How does an antibody get a grip on an exposed beta strand, where backbone hydrogen-bonding groups, greasy side chains and charges all lie close together? That is the problem posed by this site on ZapA, a cell division protein from Bacillaceae.

Here is the target: MSGQDKTRATVDIYGQPYKIVGTESTSHIRLVASIVDDKMREISKKNPYLDINKLAVLTAVNIVNEYVKLKEEYEMLEKKLHQKEE

And here is the starting antibody Fv, our first reference: VH: QVHLVQSGAEVKEPGSSVTVSCKASGGNFKQDVISWVRQAPGQGLEWMGGIILMFGTTTSAQRFQGRVTFTADESTTTVYMDLSSLRSDDTAVYYCARADLELSLNRPGPAGYFFDSWGQGTLVTVSS VL: EIVMTQSPATLSLSSGERATLSCRASRSVGKDVAWYQQKPGQAPRLLIYDASIRETGFSARFAGSGSGTEFTLTISSLQSEDSAIYYCQQYNYGSPPTFGQGTKVEIK

The predicted pose of the binder on its target:
């Protein structure tokens, strides 16, 4: 299996259905969708006047910020591990 | 089960324009990607472009840029193709064809389109 | 633009024979290939997508295979209702959809 097999899942994100296609499992696609949905609902609760477009942008900004921080932490842990090999 | 019904056959003069309509029913219009595919007599299939209804974005095949336009009316769930500056080699059956909108997890933008529903076709004859 | 080339142009076979239709892409399209059946006077009908997934309503006699640049549609026991033109189409991400020129399957 070359990893070229496609998986399709229909998910609900903020009350709207989306069909997502990828090479990950159906369980993985649903997990990603639930995280996005949870974040959108969290932000909407704190900012009840945001329209859907601004809500989506702010959700993306927040998730990308978390990714950047996690990437930095990963790189620091890798350096520590590399230094121990000396 | 999306069903597509197109407007009737047209006979046109060179240099004129044609509008073909395509009414979608039986699904969620916003989930539709409506493309236009034409077939000259005895020939194969040629993708012309289309509209992604959720985003309101259109694309046209390069050979039709500047003379094809795609629009939609959400209230009637109808898509329109306008082709201008007609010439005799535009004589063809014009199909509207529907793809389910799919978002790619690992790539930016929508996934590519394969067409699970087709209209009955509209013959456009451009007199020579 | 990705060019899809089909062979043969016409395939004339007896009822019950196995039909093999080929489709080649000018560059890799992964498994992003669909096959359509078009009978005279009708619109095309989706037969196979993702190279090998058969659409609901088609017999298990139809099978698709391939990846990358080489794709095959087989009809394991040709029936009279299978007389049609078959088109392959790529939908690889980032490219406009393109169709092969078609293979006509006819019963002798």

Every structure here is a model, and every rise, fall or standstill in binding is calculated rather than measured. Numbering is sequential along each chain. Antibody residues carry VH or VL, and all others belong to ZapA.

At the outset, CDR-H3 pairs its backbone with Lys19 and Val21 of the strand, while VL meets the stretch from Gln4 to Arg8.

## Mutant 1: VH 101, 106 and VL 50

We begin with VH p.Leu101Asp + VH p.Asn106Ser + VL p.Asp50Tyr. The leucine grazes Lys19, the asparagine grazes Thr23, and the CDR-L2 aspartate forms a salt bridge with Arg8. Computed binding goes down sharply, and no reliable pose emerges. Losing the charge opposite Arg8 is one plausible cause.

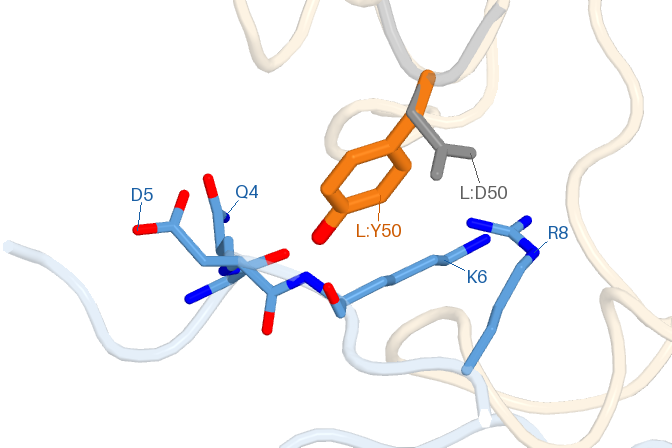
VL p.Asp50Tyr, overlaid on the reference pose near Lys6 and Arg8, with the old side chain gray, the new orange and ZapA residues blue. Only one of the repeated predictions is pictured each time, with dashes for its possible hydrogen bonds; the text goes by what most predictions agree on, which may be fewer bonds.

## Mutant 2: VH 31, 100 and 103

Next comes VH p.Gln31Met + VH p.Asp100Glu + VH p.Leu103Ile. The CDR-H1 glutamine hydrogen-bonds to the Pro17 backbone, the aspartate pairs with Lys19, and the leucine rests against Tyr18 while bonding to the strand backbone. Computed binding holds about level. Methionine covers Pro17 and Tyr18, glutamate keeps the salt bridge, and isoleucine keeps the backbone bonds but loses Tyr18. Gains and losses may cancel.

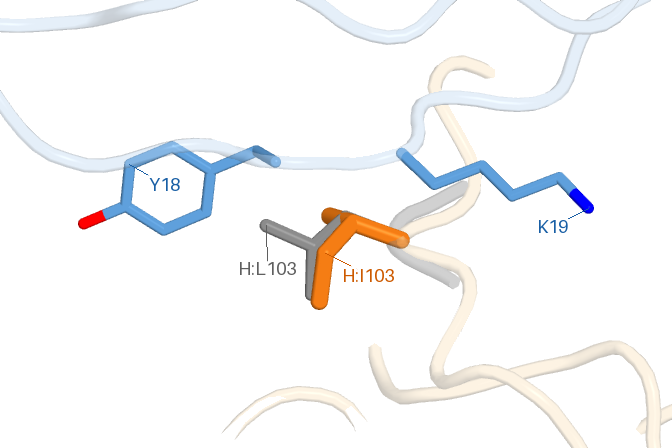
VH p.Leu103Ile beside Tyr18 and Lys19.

## Mutant 3: VH 103, 104 and VL 32

Now take VH p.Leu103Val + VH p.Ser104Thr + VL p.Asp32Trp. These replace that same leucine, a serine skimming Val21, and the CDR-L1 charge partner of Lys6. The mutant is predicted to bind far worse, without a dependable pose. Perhaps valine is too short for Tyr18, and tryptophan cannot replace a salt bridge.

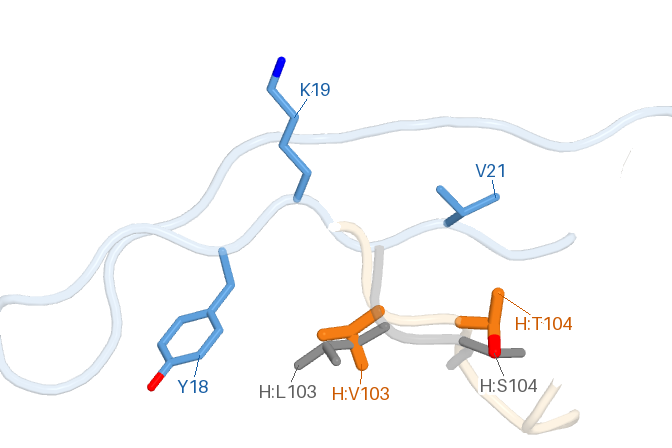
VH p.Leu103Val + VH p.Ser104Thr with Tyr18, Lys19 and Val21.

## Mutant 4: VH 104 and VL 31, 50

Consider VH p.Ser104His + VL p.Lys31Ile + VL p.Asp50Gly. The serine hardly reaches Val21, the lysine lies against Gln4 and pairs with Asp5, and the aspartate pairs with Arg8. Computed binding goes down. Histidine now presses on Val21, but both VL positions lose contact, suggesting that the extra packing cannot repay the missing salt bridges.

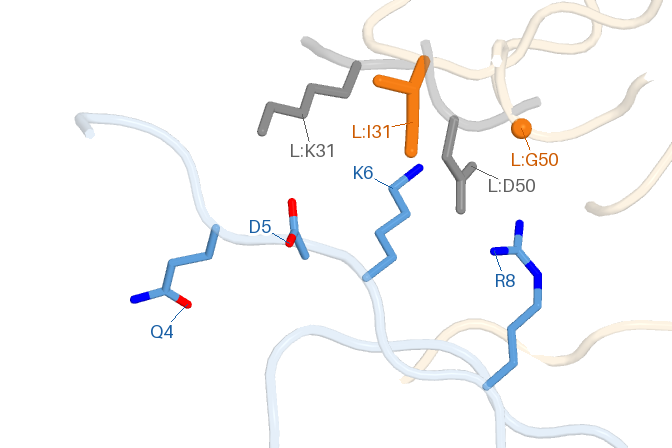
VL p.Lys31Ile + VL p.Asp50Gly near Gln4, Asp5 and Arg8.

## Mutant 5: VH 103, 104 and 114

In VH p.Leu103Gln + VH p.Ser104Leu + VH p.Phe114Asp, the outgoing side chains meet Tyr18, Val21 (faintly) and Arg8, respectively. Predicted binding falls steeply, and the model cannot place the antibody with confidence. Putting polar groups where hydrophobic ones packed is a likely contributor.

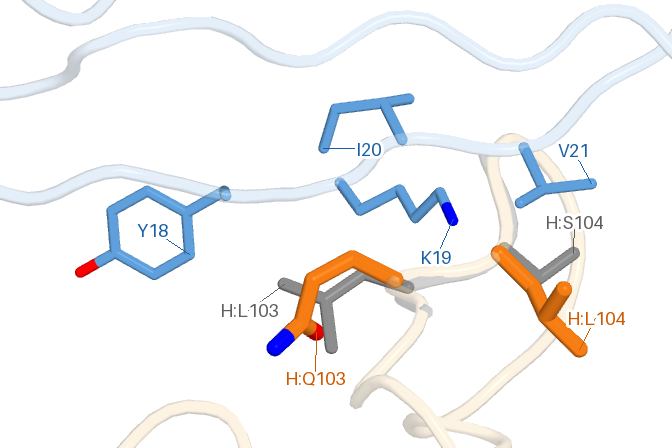
VH p.Leu103Gln + VH p.Ser104Leu along Tyr18 to Val21.

## Mutant 6: VH 100, 105 and 111

What about VH p.Asp100Ser + VH p.Leu105Asn + VH p.Ala111Tyr? The aspartate pairs with Lys19, the leucine sits against Ile20 and Glu24 while bonding to the Val21 backbone, and the alanine brushes Val21. The prediction is much worse binding, with no settled pose. Giving up a charge pair and hydrophobic packing together may explain it.

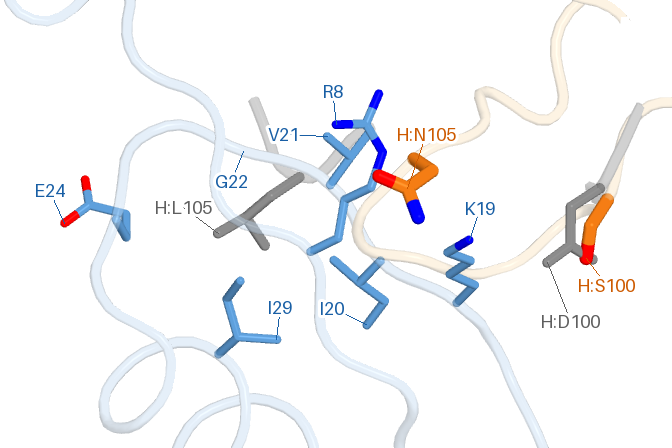
VH p.Asp100Ser + VH p.Leu105Asn, overlaid on the reference pose near Lys19, Ile20 and Glu24.

## Mutant 7: VH 101 to 103

We move to VH p.Leu101Glu + VH p.Glu102Gln + VH p.Leu103Val. The first leucine grazes Lys19, the glutamate bridges Arg8 and Lys19, and the second leucine contacts Tyr18. Computed binding goes far down, leaving the pose uncertain. Neutralizing the acid between these basic residues is a reasonable suspect, though it is not tested alone.

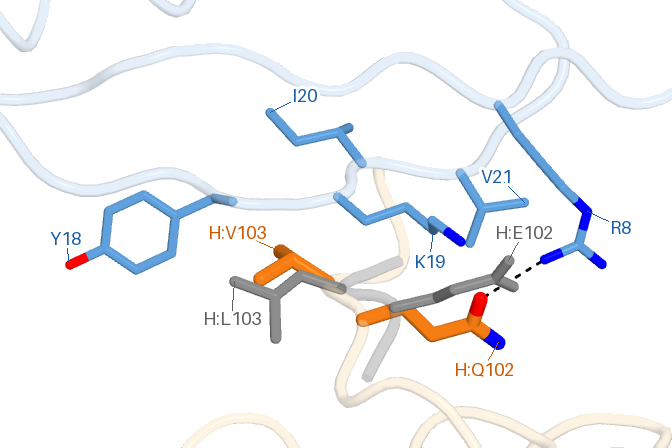
VH p.Glu102Gln + VH p.Leu103Val with Arg8, Tyr18 and Lys19.

## Mutant 8: VL 49

VL p.Tyr49Asn changes a framework residue that just reaches Arg8. Predicted binding is essentially unchanged. Asparagine makes no lasting contact, and VH Gln31 loses its bond to Pro17. The tyrosine seems to contribute little.

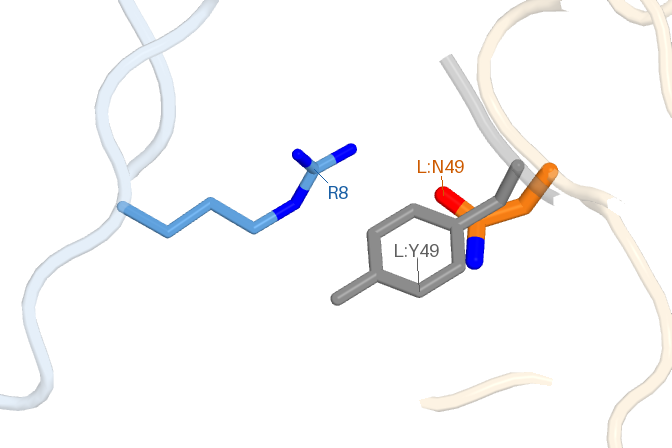
VL p.Tyr49Asn near Arg8.

## Mutant 9: VH 100, 106 and 111

With VH p.Asp100Glu + VH p.Asn106Asp + VH p.Ala111Tyr, we alter a salt bridge to Lys19 and glancing contacts with Thr23 and Val21. Computed binding goes up, and this becomes the reference. Glutamate adds packing to its Lys19 salt bridge, aspartate hydrogen-bonds to the Thr23 backbone, and tyrosine lies against Val21. Longer reach and a charged hydrogen-bond acceptor plausibly help, but we cannot divide the credit.

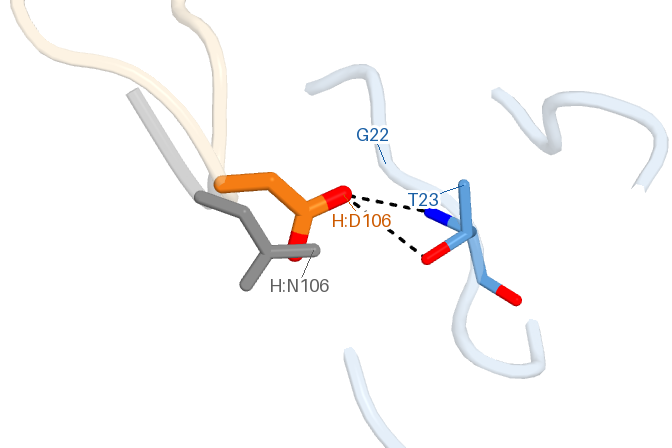
VH p.Asn106Asp beside Gly22 and Thr23.

## Mutant 10: VH 31, 105 and 114

On that background comes VH p.Gln31Met + VH p.Leu105Ile + VH p.Phe114Met. The glutamine contacts Pro17, the leucine Ile20 and Glu24, and the phenylalanine Arg8. This mutant is predicted to bind better and takes over as the reference.

VH Met31 covers Pro17 and Tyr18, while VH Met114 scarcely meets Arg8. VH Ile105 keeps the backbone bond to Val21 but now packs against Ile29 and Val32 in the helix, and VL Asp50 gains a salt bridge to Lys6. A closer match of hydrophobic surfaces may underlie the combined gain.

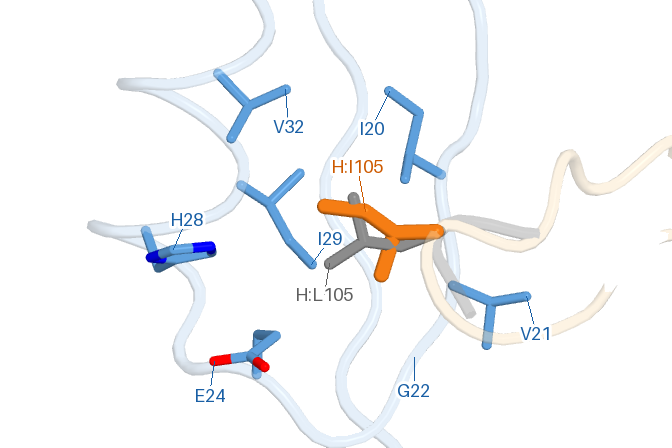
VH p.Leu105Ile among Ile20, Ile29 and Val32.

## Mutant 11: VH 30

VH p.Lys30Arg replaces a CDR-H1 lysine with no persistent target contact. Computed binding stays about where it is. Arginine does hydrogen-bond to Gln16, but a peripheral bond may merely replace one with water.

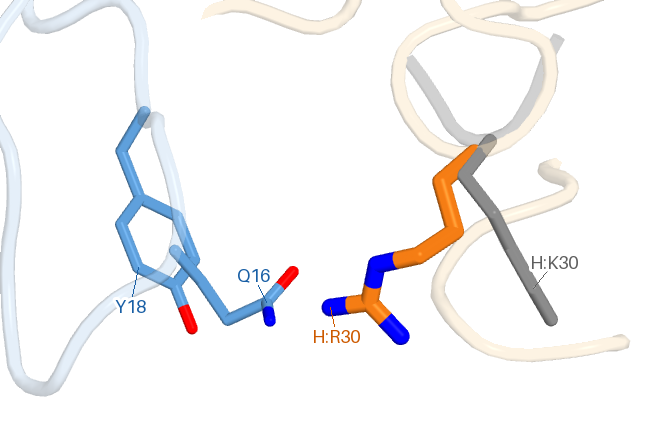
VH p.Lys30Arg near Gln16 and Tyr18.

## Mutant 12: VH 106 and VL 49, 50

Now try VH p.Asp106Asn + VL p.Tyr49Pro + VL p.Asp50Asn. The VH aspartate touches Gly22 and bonds to Thr23, close to the like-charged Glu24. The tyrosine skims Arg8, and the VL aspartate bridges Lys6 and Arg8. Predicted binding drops heavily. VH Asn106 bonds to Thr23 and Glu24, but the VL Asp50 bridges vanish, along with some packing on Val21 and Ile29. The VL substitutions therefore look the likelier cause.

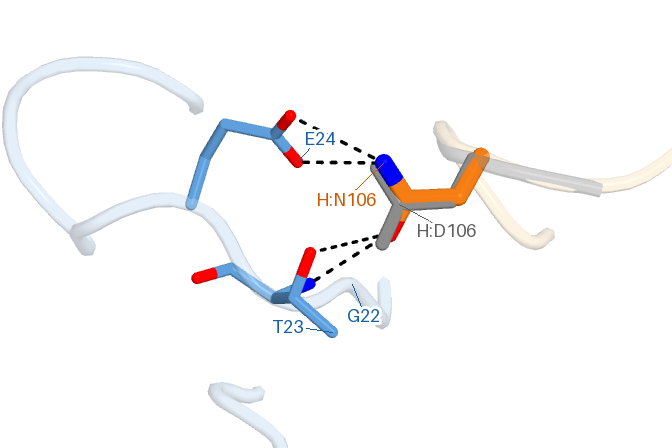
VH p.Asp106Asn with Gly22, Thr23 and Glu24.

## Mutant 13: VL 53

VL p.Ile53Thr alters a CDR-L2 residue that makes no regular contact with ZapA. The computed effect is neutral. Threonine makes none either, which probably explains the tolerance.

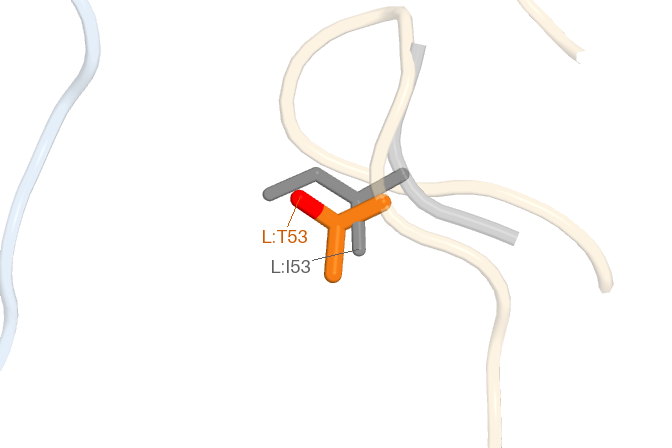
VL p.Ile53Thr, with no ZapA residue close enough to draw.

## Mutant 14: VH 100, 105 and VL 91

Next is VH p.Glu100Val + VH p.Ile105Pro + VL p.Tyr91Asp. The glutamate pairs with Lys19, the isoleucine engages the Val21 backbone and the helix, and the CDR-L3 tyrosine brushes Lys6. Computed binding plunges, and no trustworthy pose remains. Proline lacks a backbone NH and could disrupt strand pairing, while valine forfeits the charge.

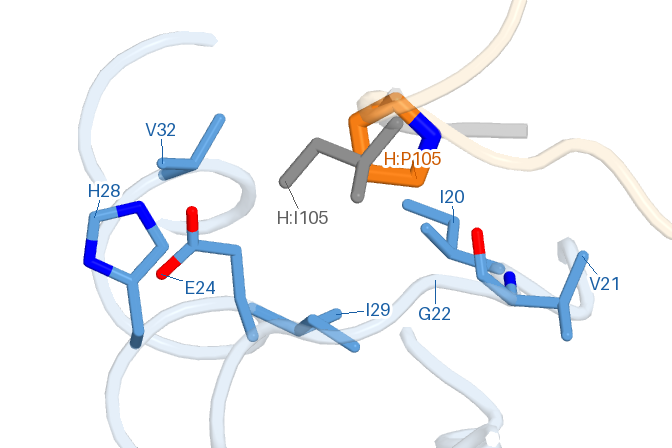
VH p.Ile105Pro, overlaid on the reference pose near Val21, Ile29 and Val32.

## Mutant 15: VH 106

VH p.Asp106Gly removes the side chain that bonds to Thr23 and sits near negative Glu24. The mutant is predicted to bind far worse. Glycine holds no stable contact, and VH Glu102 slips off Val21. Lost hydrogen bonds, perhaps with a floppier loop, seem to outweigh any relief from repulsion.

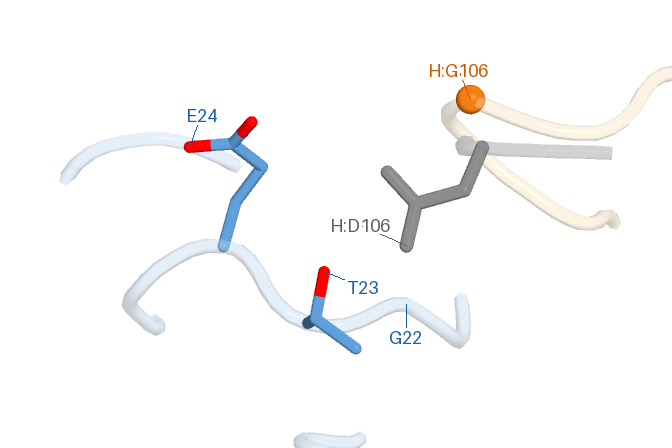
VH p.Asp106Gly beside Gly22, Thr23 and Glu24.

## Mutant 16: VH 100 and VL 30, 49

In VH p.Glu100Arg + VL p.Gly30Pro + VL p.Tyr49Asp, we replace a charge partner of Lys19, a glycine without lasting contacts, and the tyrosine grazing Arg8. Computed binding goes down. Arginine still lies against Lys19, but neither new VL residue engages ZapA. Trading a salt bridge for like charges is the probable cost.

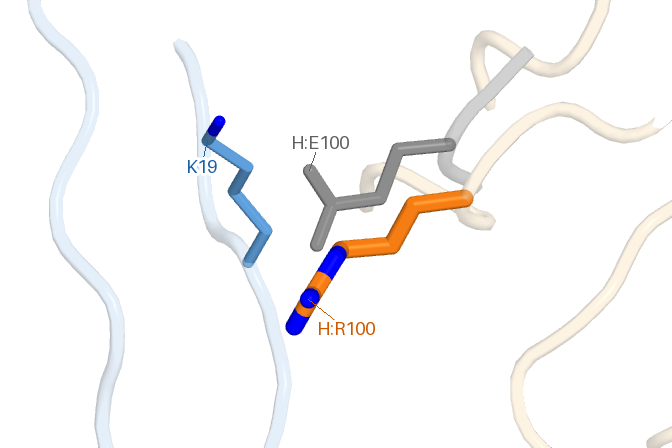
VH p.Glu100Arg next to Lys19.

## Mutant 17: VL 91

VL p.Tyr91Val shrinks the residue that lightly touches Lys6. Predicted binding hardly moves. Valine loses that contact, and VL Asp50 loses its bridge to Lys6, so this particular bridge appears dispensable.

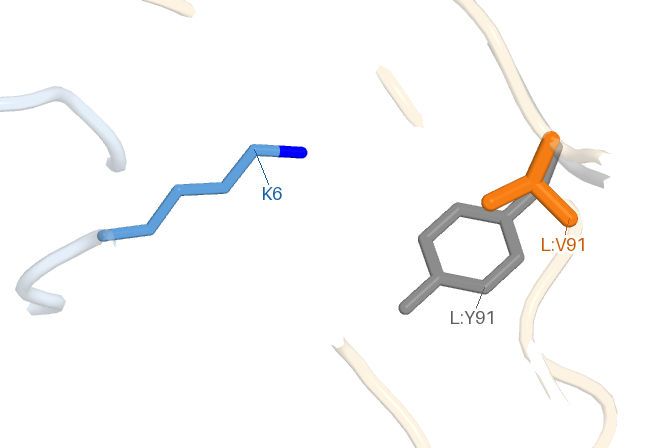
VL p.Tyr91Val near Lys6.

## Mutant 18: VH 110

VH p.Pro110Val replaces a CDR-H3 proline with no sustained target contact. Computed binding goes up, and the substitution is kept. Valine does not engage ZapA either, although VH Ile105 adds packing against Ile20. The loop may settle differently, but the contacts leave the cause open.

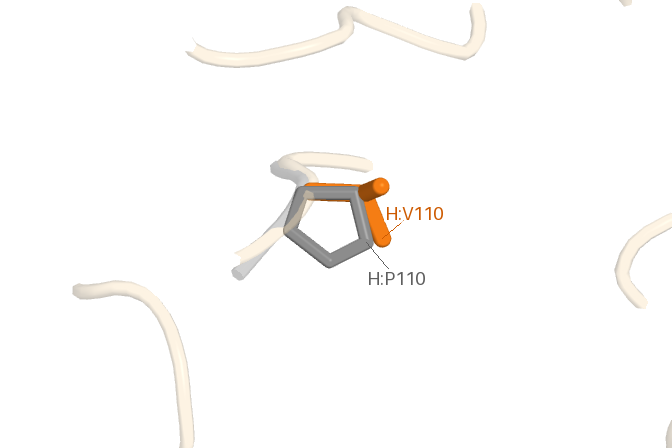
VH p.Pro110Val, with no ZapA residue within drawing range.

## What ZapA asks of a binder

Mutant 18 is the best design overall, predicted to bind far better than the start. It carries, all in VH, p.Gln31Met + p.Asp100Glu + p.Leu105Ile + p.Asn106Asp + p.Pro110Val + p.Ala111Tyr + p.Phe114Met.

Its sequence is: VH: QVHLVQSGAEVKEPGSSVTVSCKASGGNFKMDVISWVRQAPGQGLEWMGGIILMFGTTTSAQRFQGRVTFTADESTTTVYMDLSSLRSDDTAVYYCARAELELSIDRPGVYGYMFDSWGQGTLVTVSS VL: EIVMTQSPATLSLSSGERATLSCRASRSVGKDVAWYQQKPGQAPRLLIYDASIRETGFSARFAGSGSGTEFTLTISSLQSEDSAIYYCQQYNYGSPPTFGQGTKVEIK

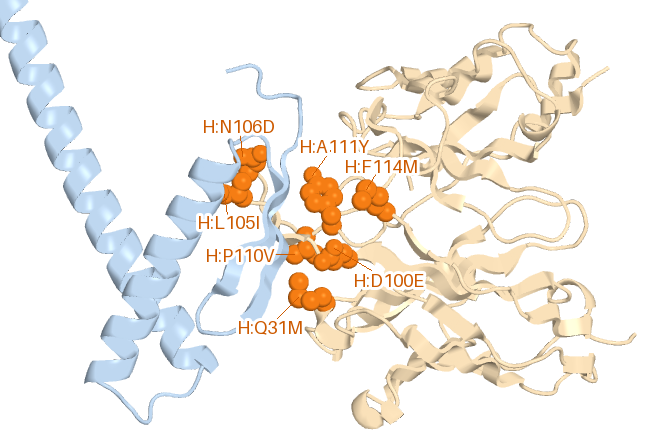
The final complex, with ZapA pale blue, the antibody pale orange and side chains that differ from the start as orange spheres.

The predictions favor a CDR-H3 that pairs with the ZapA strand through the backbone of VH 103 and 105. Around it they favor hydrophobic cover: VH Met31, VH Met54 and VH Leu103 on Tyr18, VH Tyr111 on Val21, and VH Ile105 among Ile20, Ile29 and Val32. Away from direct contact, valine is preferred to proline at VH 110.

They also favor matched polar groups: acids at VH 100 and 102 and VL 32 and 50 facing Lys19, Arg8 and Lys6, VL Lys31 facing Asp5, and VH Asp106 bonding to Thr23. They argue most directly against glycine at VH 106. With less certainty, because those substitutions come in groups, they warn against removing or reversing the acidic charges, polar side chains at VH 103 or 105, and proline in the paired strand.